# Interface mutations in a minibinder against an archaeal PAS domain-containing protein

The binder covered a largely hydrophobic strand surface on an archaeal PAS domain-containing protein, together with a neighbouring helix and several loops.

Target sequence: MAKQESKTQHEELIKGVYEQLKEVLEESKQAIYIYYDDTHKICNQRFASLLGYKSVEEWSAVNKPFTEAFVNDESQEILVTTYRNAMEDKIGSDIEVSWKKKTGESVRTKVIMVPISHNGELLALHFISKI

Starting 68-residue binder: MTPEQRRRFDAALERIRDAAGMPADVVDALGDLMETVAEKNPDFTAERAVEQLEQIAAHLEEERRRRQ

The predicted pose of the binder on its target:
Amino acid sequence: MAKQESKTQHEELIKGVYEQLKEVLEESKQAIYIYYDDTHKICNQRFASLLGYKSVEEWSAVNKPFTEAFVNDESQEILVTTYRNAMEDKIGSDIEVSWKKKTGESVRTKVIMVPISHNGELLALHFISKI
Amino acid sequence: MTPEQRRRFDAALERIRDAAGMPADVVDALGDLMETVAEKNPDFTAERAVEQLEQIAAHLEEERRRRQ
Repeated sequence: MAKQESKTQHEELIKGVYEQLKEVLEESKQAIYIYYDDTHKICNQRFASLLGYKSVEEWSAVNKPFTEAFVNDESQEILVTTYRNAMEDKIGSDIEVSWKKKTGESVRTKVIMVPISHNGELLALHFISKI
Repeated sequence: MTPEQRRRFDAALERIRDAAGMPADVVDALGDLMETVAEKNPDFTAERAVEQLEQIAAHLEEERRRRQ
């Protein structure tokens, strides 16, 4: 019962955040993704396309560990550490990340990571630009 | 957002732009999204949004100084 409720609540959480931000996410010229956990994440089309995915849904459906799926080895530690600090200390920051595209190619970007709260839960917003 | 928060918000975005050398459209997008989150998300206040931008700006400015 608790597992089932928790899973449904997380799905409602990410959908709720998306609905609140939908217009900005869809209209932004910036690649953006929002991360709660490996199975509850969403992005705009610009980010999906940046990593070579056909759609937001295709990207969101990838259930592998996030860093294994999307992040080159040299950037995994900095991304995880920055994420942990953002969630623990509620401090936004910026880093550079080398991403693994669906095709296997790499793309290097600047990332601004901002912790936000929604319905008592913390999520990480990520603003992405090519270097 | 109060007038004071607006001034700090805008100043922090300008600091981010200057320190990181980001294109204007990247900074505008960051500002638009942060403002939307603060407006529509009762758990994330305008003051918190301003503080986040100020912290990011300070970090970028420190990083730029280290590169000098």

Binder helix 2 lay against target L21, V24, I32, L125 and F127. The following loop reached target residues 116–120, and helix 3 ran along target residues 90–94. Below, residues belong to the binder unless marked as the target's.

All structures and mutation effects came from computational predictions of the complex, not from measurements. Each candidate was made from, and compared with, the best design so far, called the template.

## N41H and D43K

Computed binding went down with N41H and D43K. In the template, these loop residues hydrogen-bonded to the backbone of target S117, N119 and G120. The candidate could not be placed reliably, so neither its contacts nor the responsible mutation could be identified.

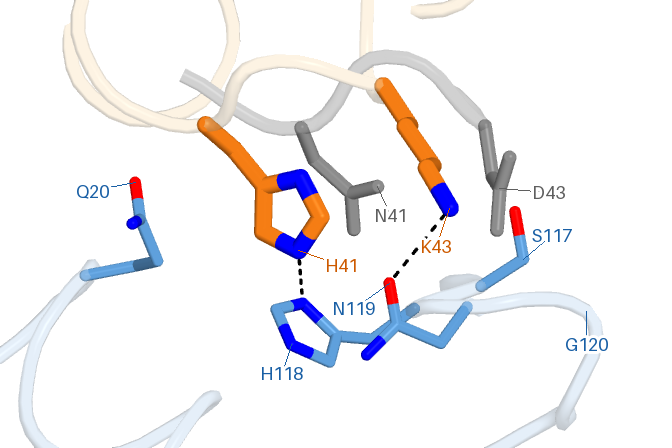
N41H and D43K near target Q20 and S117–G120, with old side chains gray, new ones orange and target residues blue. The close-ups each come from a single predicted structure, whose polar contacts are dashed; the text counts only contacts that most of the models share.

## F44I and R48E

The calculation disfavored F44I with R48E. Loop residue F44 had rested on target I116, while R48 in helix 3 bonded to the backbone of target K90. Glutamate cannot donate hydrogen bonds as arginine does, but the new pose was too uncertain to support an explanation.

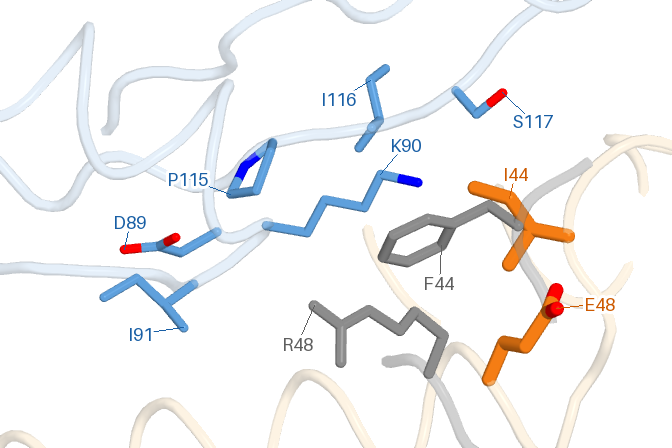
F44I and R48E near target K90, I91 and I116.

## L33Q and V37F

Together, L33Q and V37F were computed to be unfavorable. Both original helix 2 residues occupied the hydrophobic patch around target L21. Added polarity or bulk may have fitted poorly there, although no dependable pose emerged.

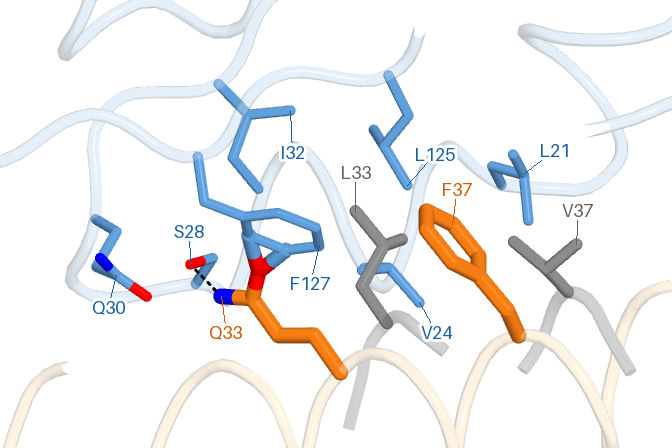
L33Q and V37F near target L21, V24, I32, L125 and F127.

## A29D

With A29D, computed binding went up sharply. Alanine in helix 2 had simply touched target Q30; aspartate hydrogen-bonded to it and also reached target F127, as did V26. A short acceptor beside the glutamine amide plausibly secured this end of the helix. This candidate became the template.

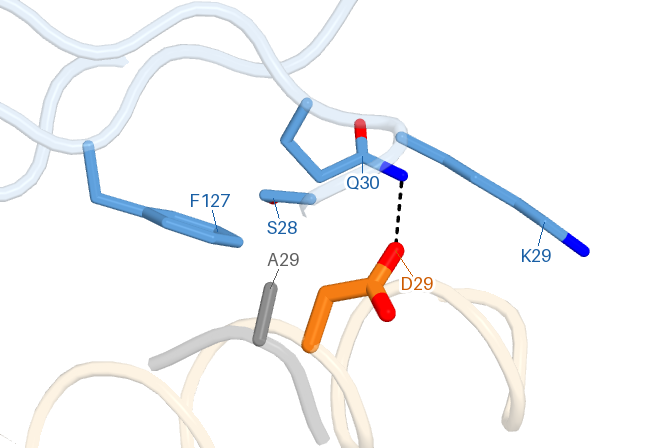
A29D beside target S28, K29, Q30 and F127.

## N41Y

N41Y was strongly disfavored by the calculation. Asparagine had hydrogen-bonded to target Q20 and the target S117 backbone. Tyrosine instead lay against target Q20, L21 and H118, bonding to the histidine, while nearby K40 and D43 lost hydrogen bonds. The large ring may have unsettled the loop.

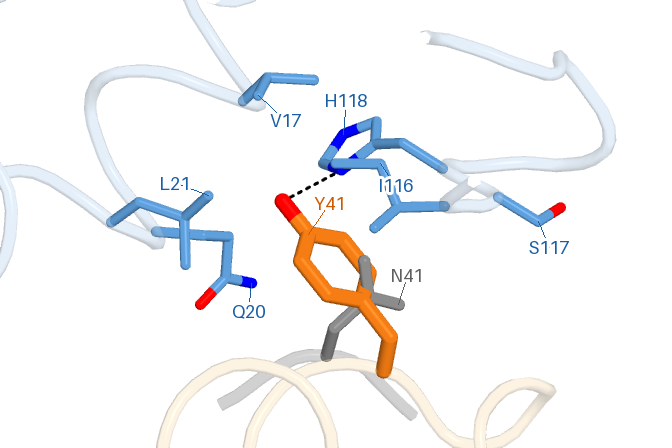
N41Y among target Q20, L21, S117 and H118.

## I56M

Computed binding fell steeply with I56M. This helix 3 position kept its contact with target G92 but exchanged target I112 for target V114, and D29 lost its bond to target Q30. The longer, unbranched side chain may have shifted how the binder sat.

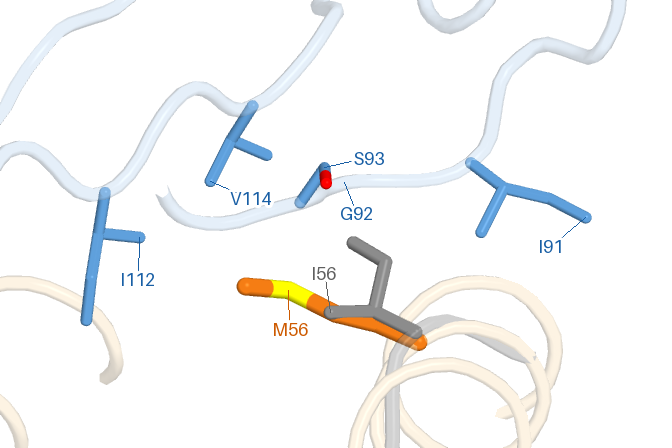
I56M near target G92, I112 and V114, with the old binder laid onto the new pose.

## D29N and F44Y

The combination of D29N and F44Y was computed to be highly unfavorable. N29 still touched target Q30 and F127 but lacked the hydrogen bond. Y44 retained target I116 and lost target V114. Losing the aspartate's bond was a plausible cause, though the mutations were not separated.

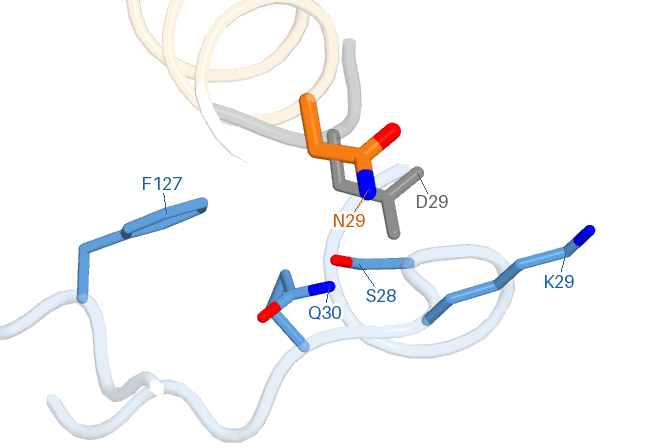
D29N beside target Q30 and F127.

## L33A

L33A left computed binding about the same. Leucine had contacted target V24, I32, L125 and F127, whereas alanine reached only the last. New hydrogen bonds from D29 to target S28 and the target K29 backbone may have compensated. The template kept leucine.

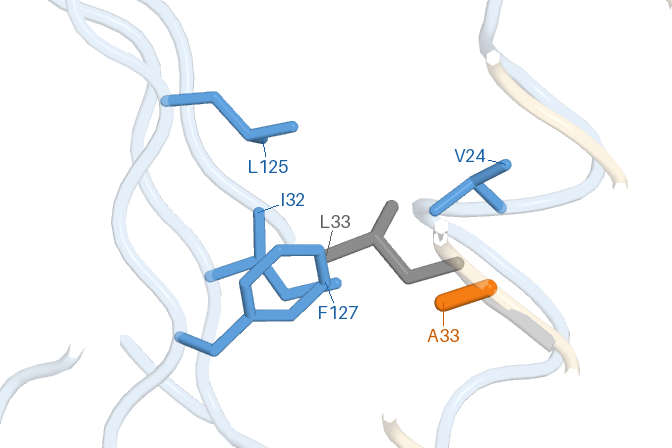
L33A facing target V24, I32, L125 and F127.

## F44Q

The calculation was essentially indifferent to F44Q. Glutamine stayed against target I116 while losing target V114, suggesting that this loop position did not require an aromatic ring. F44 was retained.

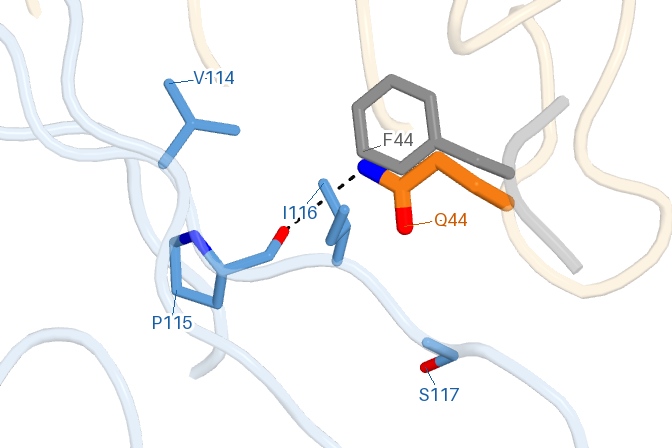
F44Q near target V114, P115 and I116.

## I56N

I56N lowered computed binding. Asparagine gained a hydrogen bond to the backbone of target M113 but gave up target I112, and D29 again lost its bond to target Q30. As with methionine, the result suggested that isoleucine's branched hydrophobic shape helped seat the binder.

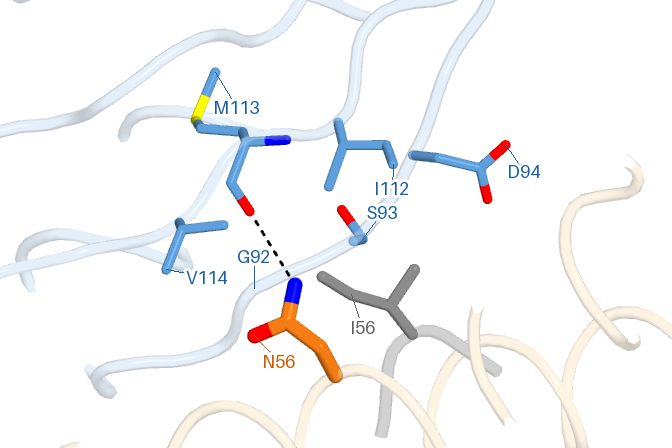
I56N near target G92, I112 and M113.

## D29E and D43K

Pairing D29E with D43K was heavily disfavored by the calculation. The longer glutamate left target Q30 and F127 for target S28 and K29. K43 only grazed target S117 and lost aspartate's bond to the target N119 backbone. Either disruption could have accounted for the decline.

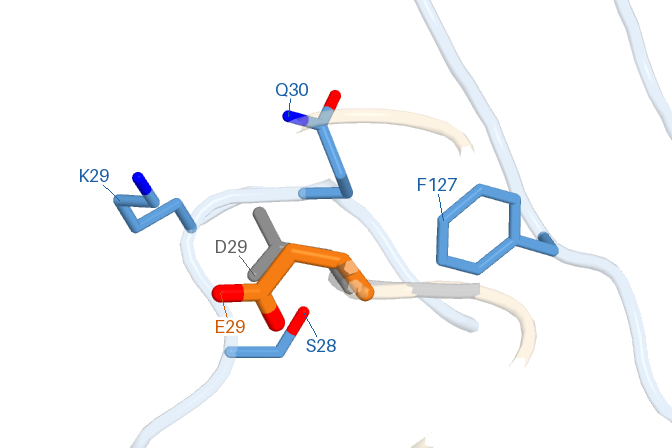
D29E beside target S28, K29, Q30 and F127.

## A20G and E63K

Computed binding went up with A20G and E63K. In helix 1, A20 had only brushed target K110, whereas G20 bonded to it through the binder backbone. In helix 3, E63 had lacked a steady partner; K63 formed a salt bridge with target D94 and hydrogen-bonded to its backbone. Charge complementarity probably helped, though neither mutation was tested alone. Both entered the template.

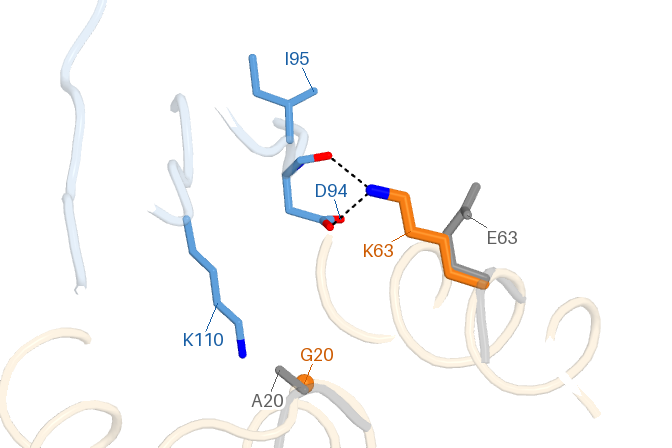
A20G and E63K near target D94, I95 and K110.

## N41L and Q55A

The calculation favored N41L with Q55A. Leucine replaced asparagine's hydrogen bonds with packing against target Q20, L21 and H118. Position 55 in helix 3 remained at the fringe of target I91 and G92. Leucine may have filled a site too tight for tyrosine, but a contribution from Q55A could not be excluded. Both were carried forward.

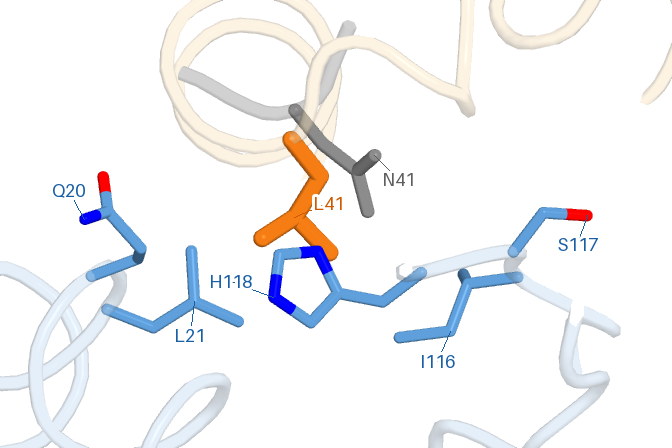
N41L among target Q20, L21 and H118.

## L33F and L41S

L33F with L41S was computed to be unfavorable. F33 met the same target residues as leucine, while the small, polar S41 made only glancing contact with target Q20, L21 and S117. Lost packing at position 41 offered the simpler explanation, although phenylalanine's bulk might also have mattered.

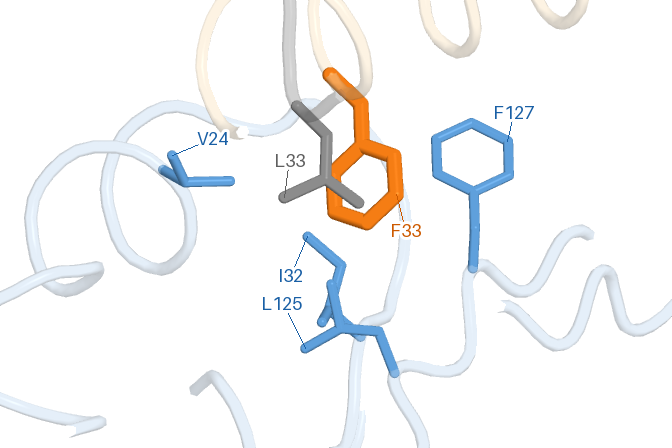
L33F facing target V24, I32, L125 and F127.

## M22L

Computed binding held roughly steady with M22L. In the loop after helix 1, leucine kept methionine's contact with target K110 but lost target I112, apparently at little cost. The template was unchanged.

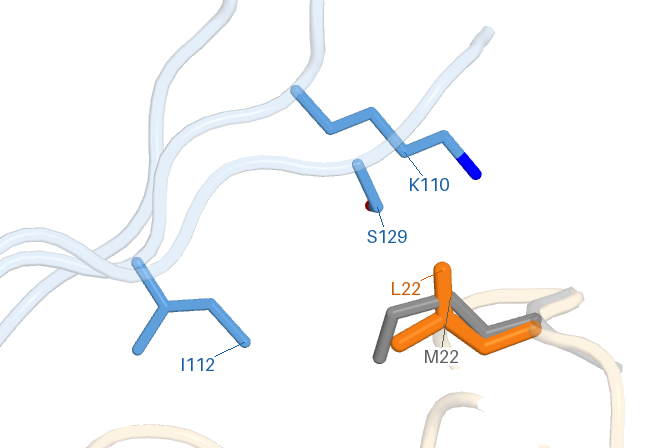
M22L near target K110, I112 and S129.

## M34L and R48M

M34L and R48M together were computed to be about neutral. L34 in helix 2 preserved the contact with target V114, whereas M48 lost arginine's bond to the target K90 backbone and found no stable partner. That bond appeared dispensable here. Neither mutation was kept.

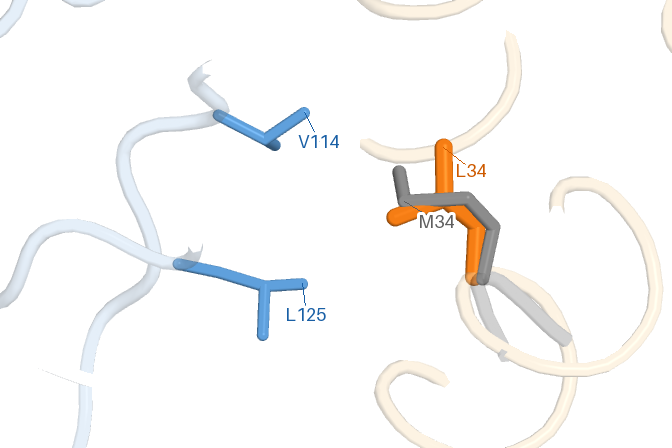
M34L near target V114 and L125.

## Final design and target preferences

The best design carried A20G, A29D, N41L, Q55A and E63K. Its computed binding was far above that of the starting design, and its interface was predicted with confidence.

Final sequence: MTPEQRRRFDAALERIRDAGGMPADVVDDLGDLMETVAEKLPDFTAERAVEQLEAIAAHLEEKRRRRQ

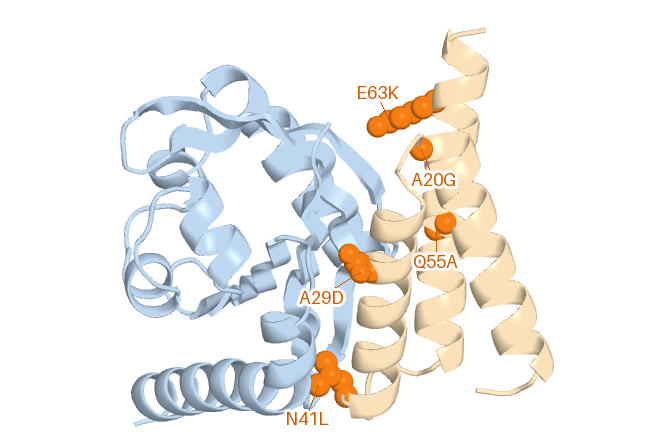
The final complex, with the target pale blue, the binder pale orange and side chains differing from the start as orange spheres.

The predictions most clearly favored aspartate at binder position 29, bonding to target Q30, and isoleucine at 56, against target I112. With evidence from paired mutations, they also favored a medium-sized hydrophobic residue at 41 beside target L21, a positive charge at 63 opposite target D94, and glycine at 20 near target K110. Hydrophobic helix 2 residues covered the central patch, although alanine was tolerated at 33, as were certain replacements at 22, 34, 44 and 48.

The calculation argued against tyrosine at 41 and methionine or asparagine at 56. Less certainly, because each came with another mutation, it disfavored asparagine or glutamate at 29, serine or histidine at 41, and lysine at 43, where aspartate bonded to the backbone of a target loop.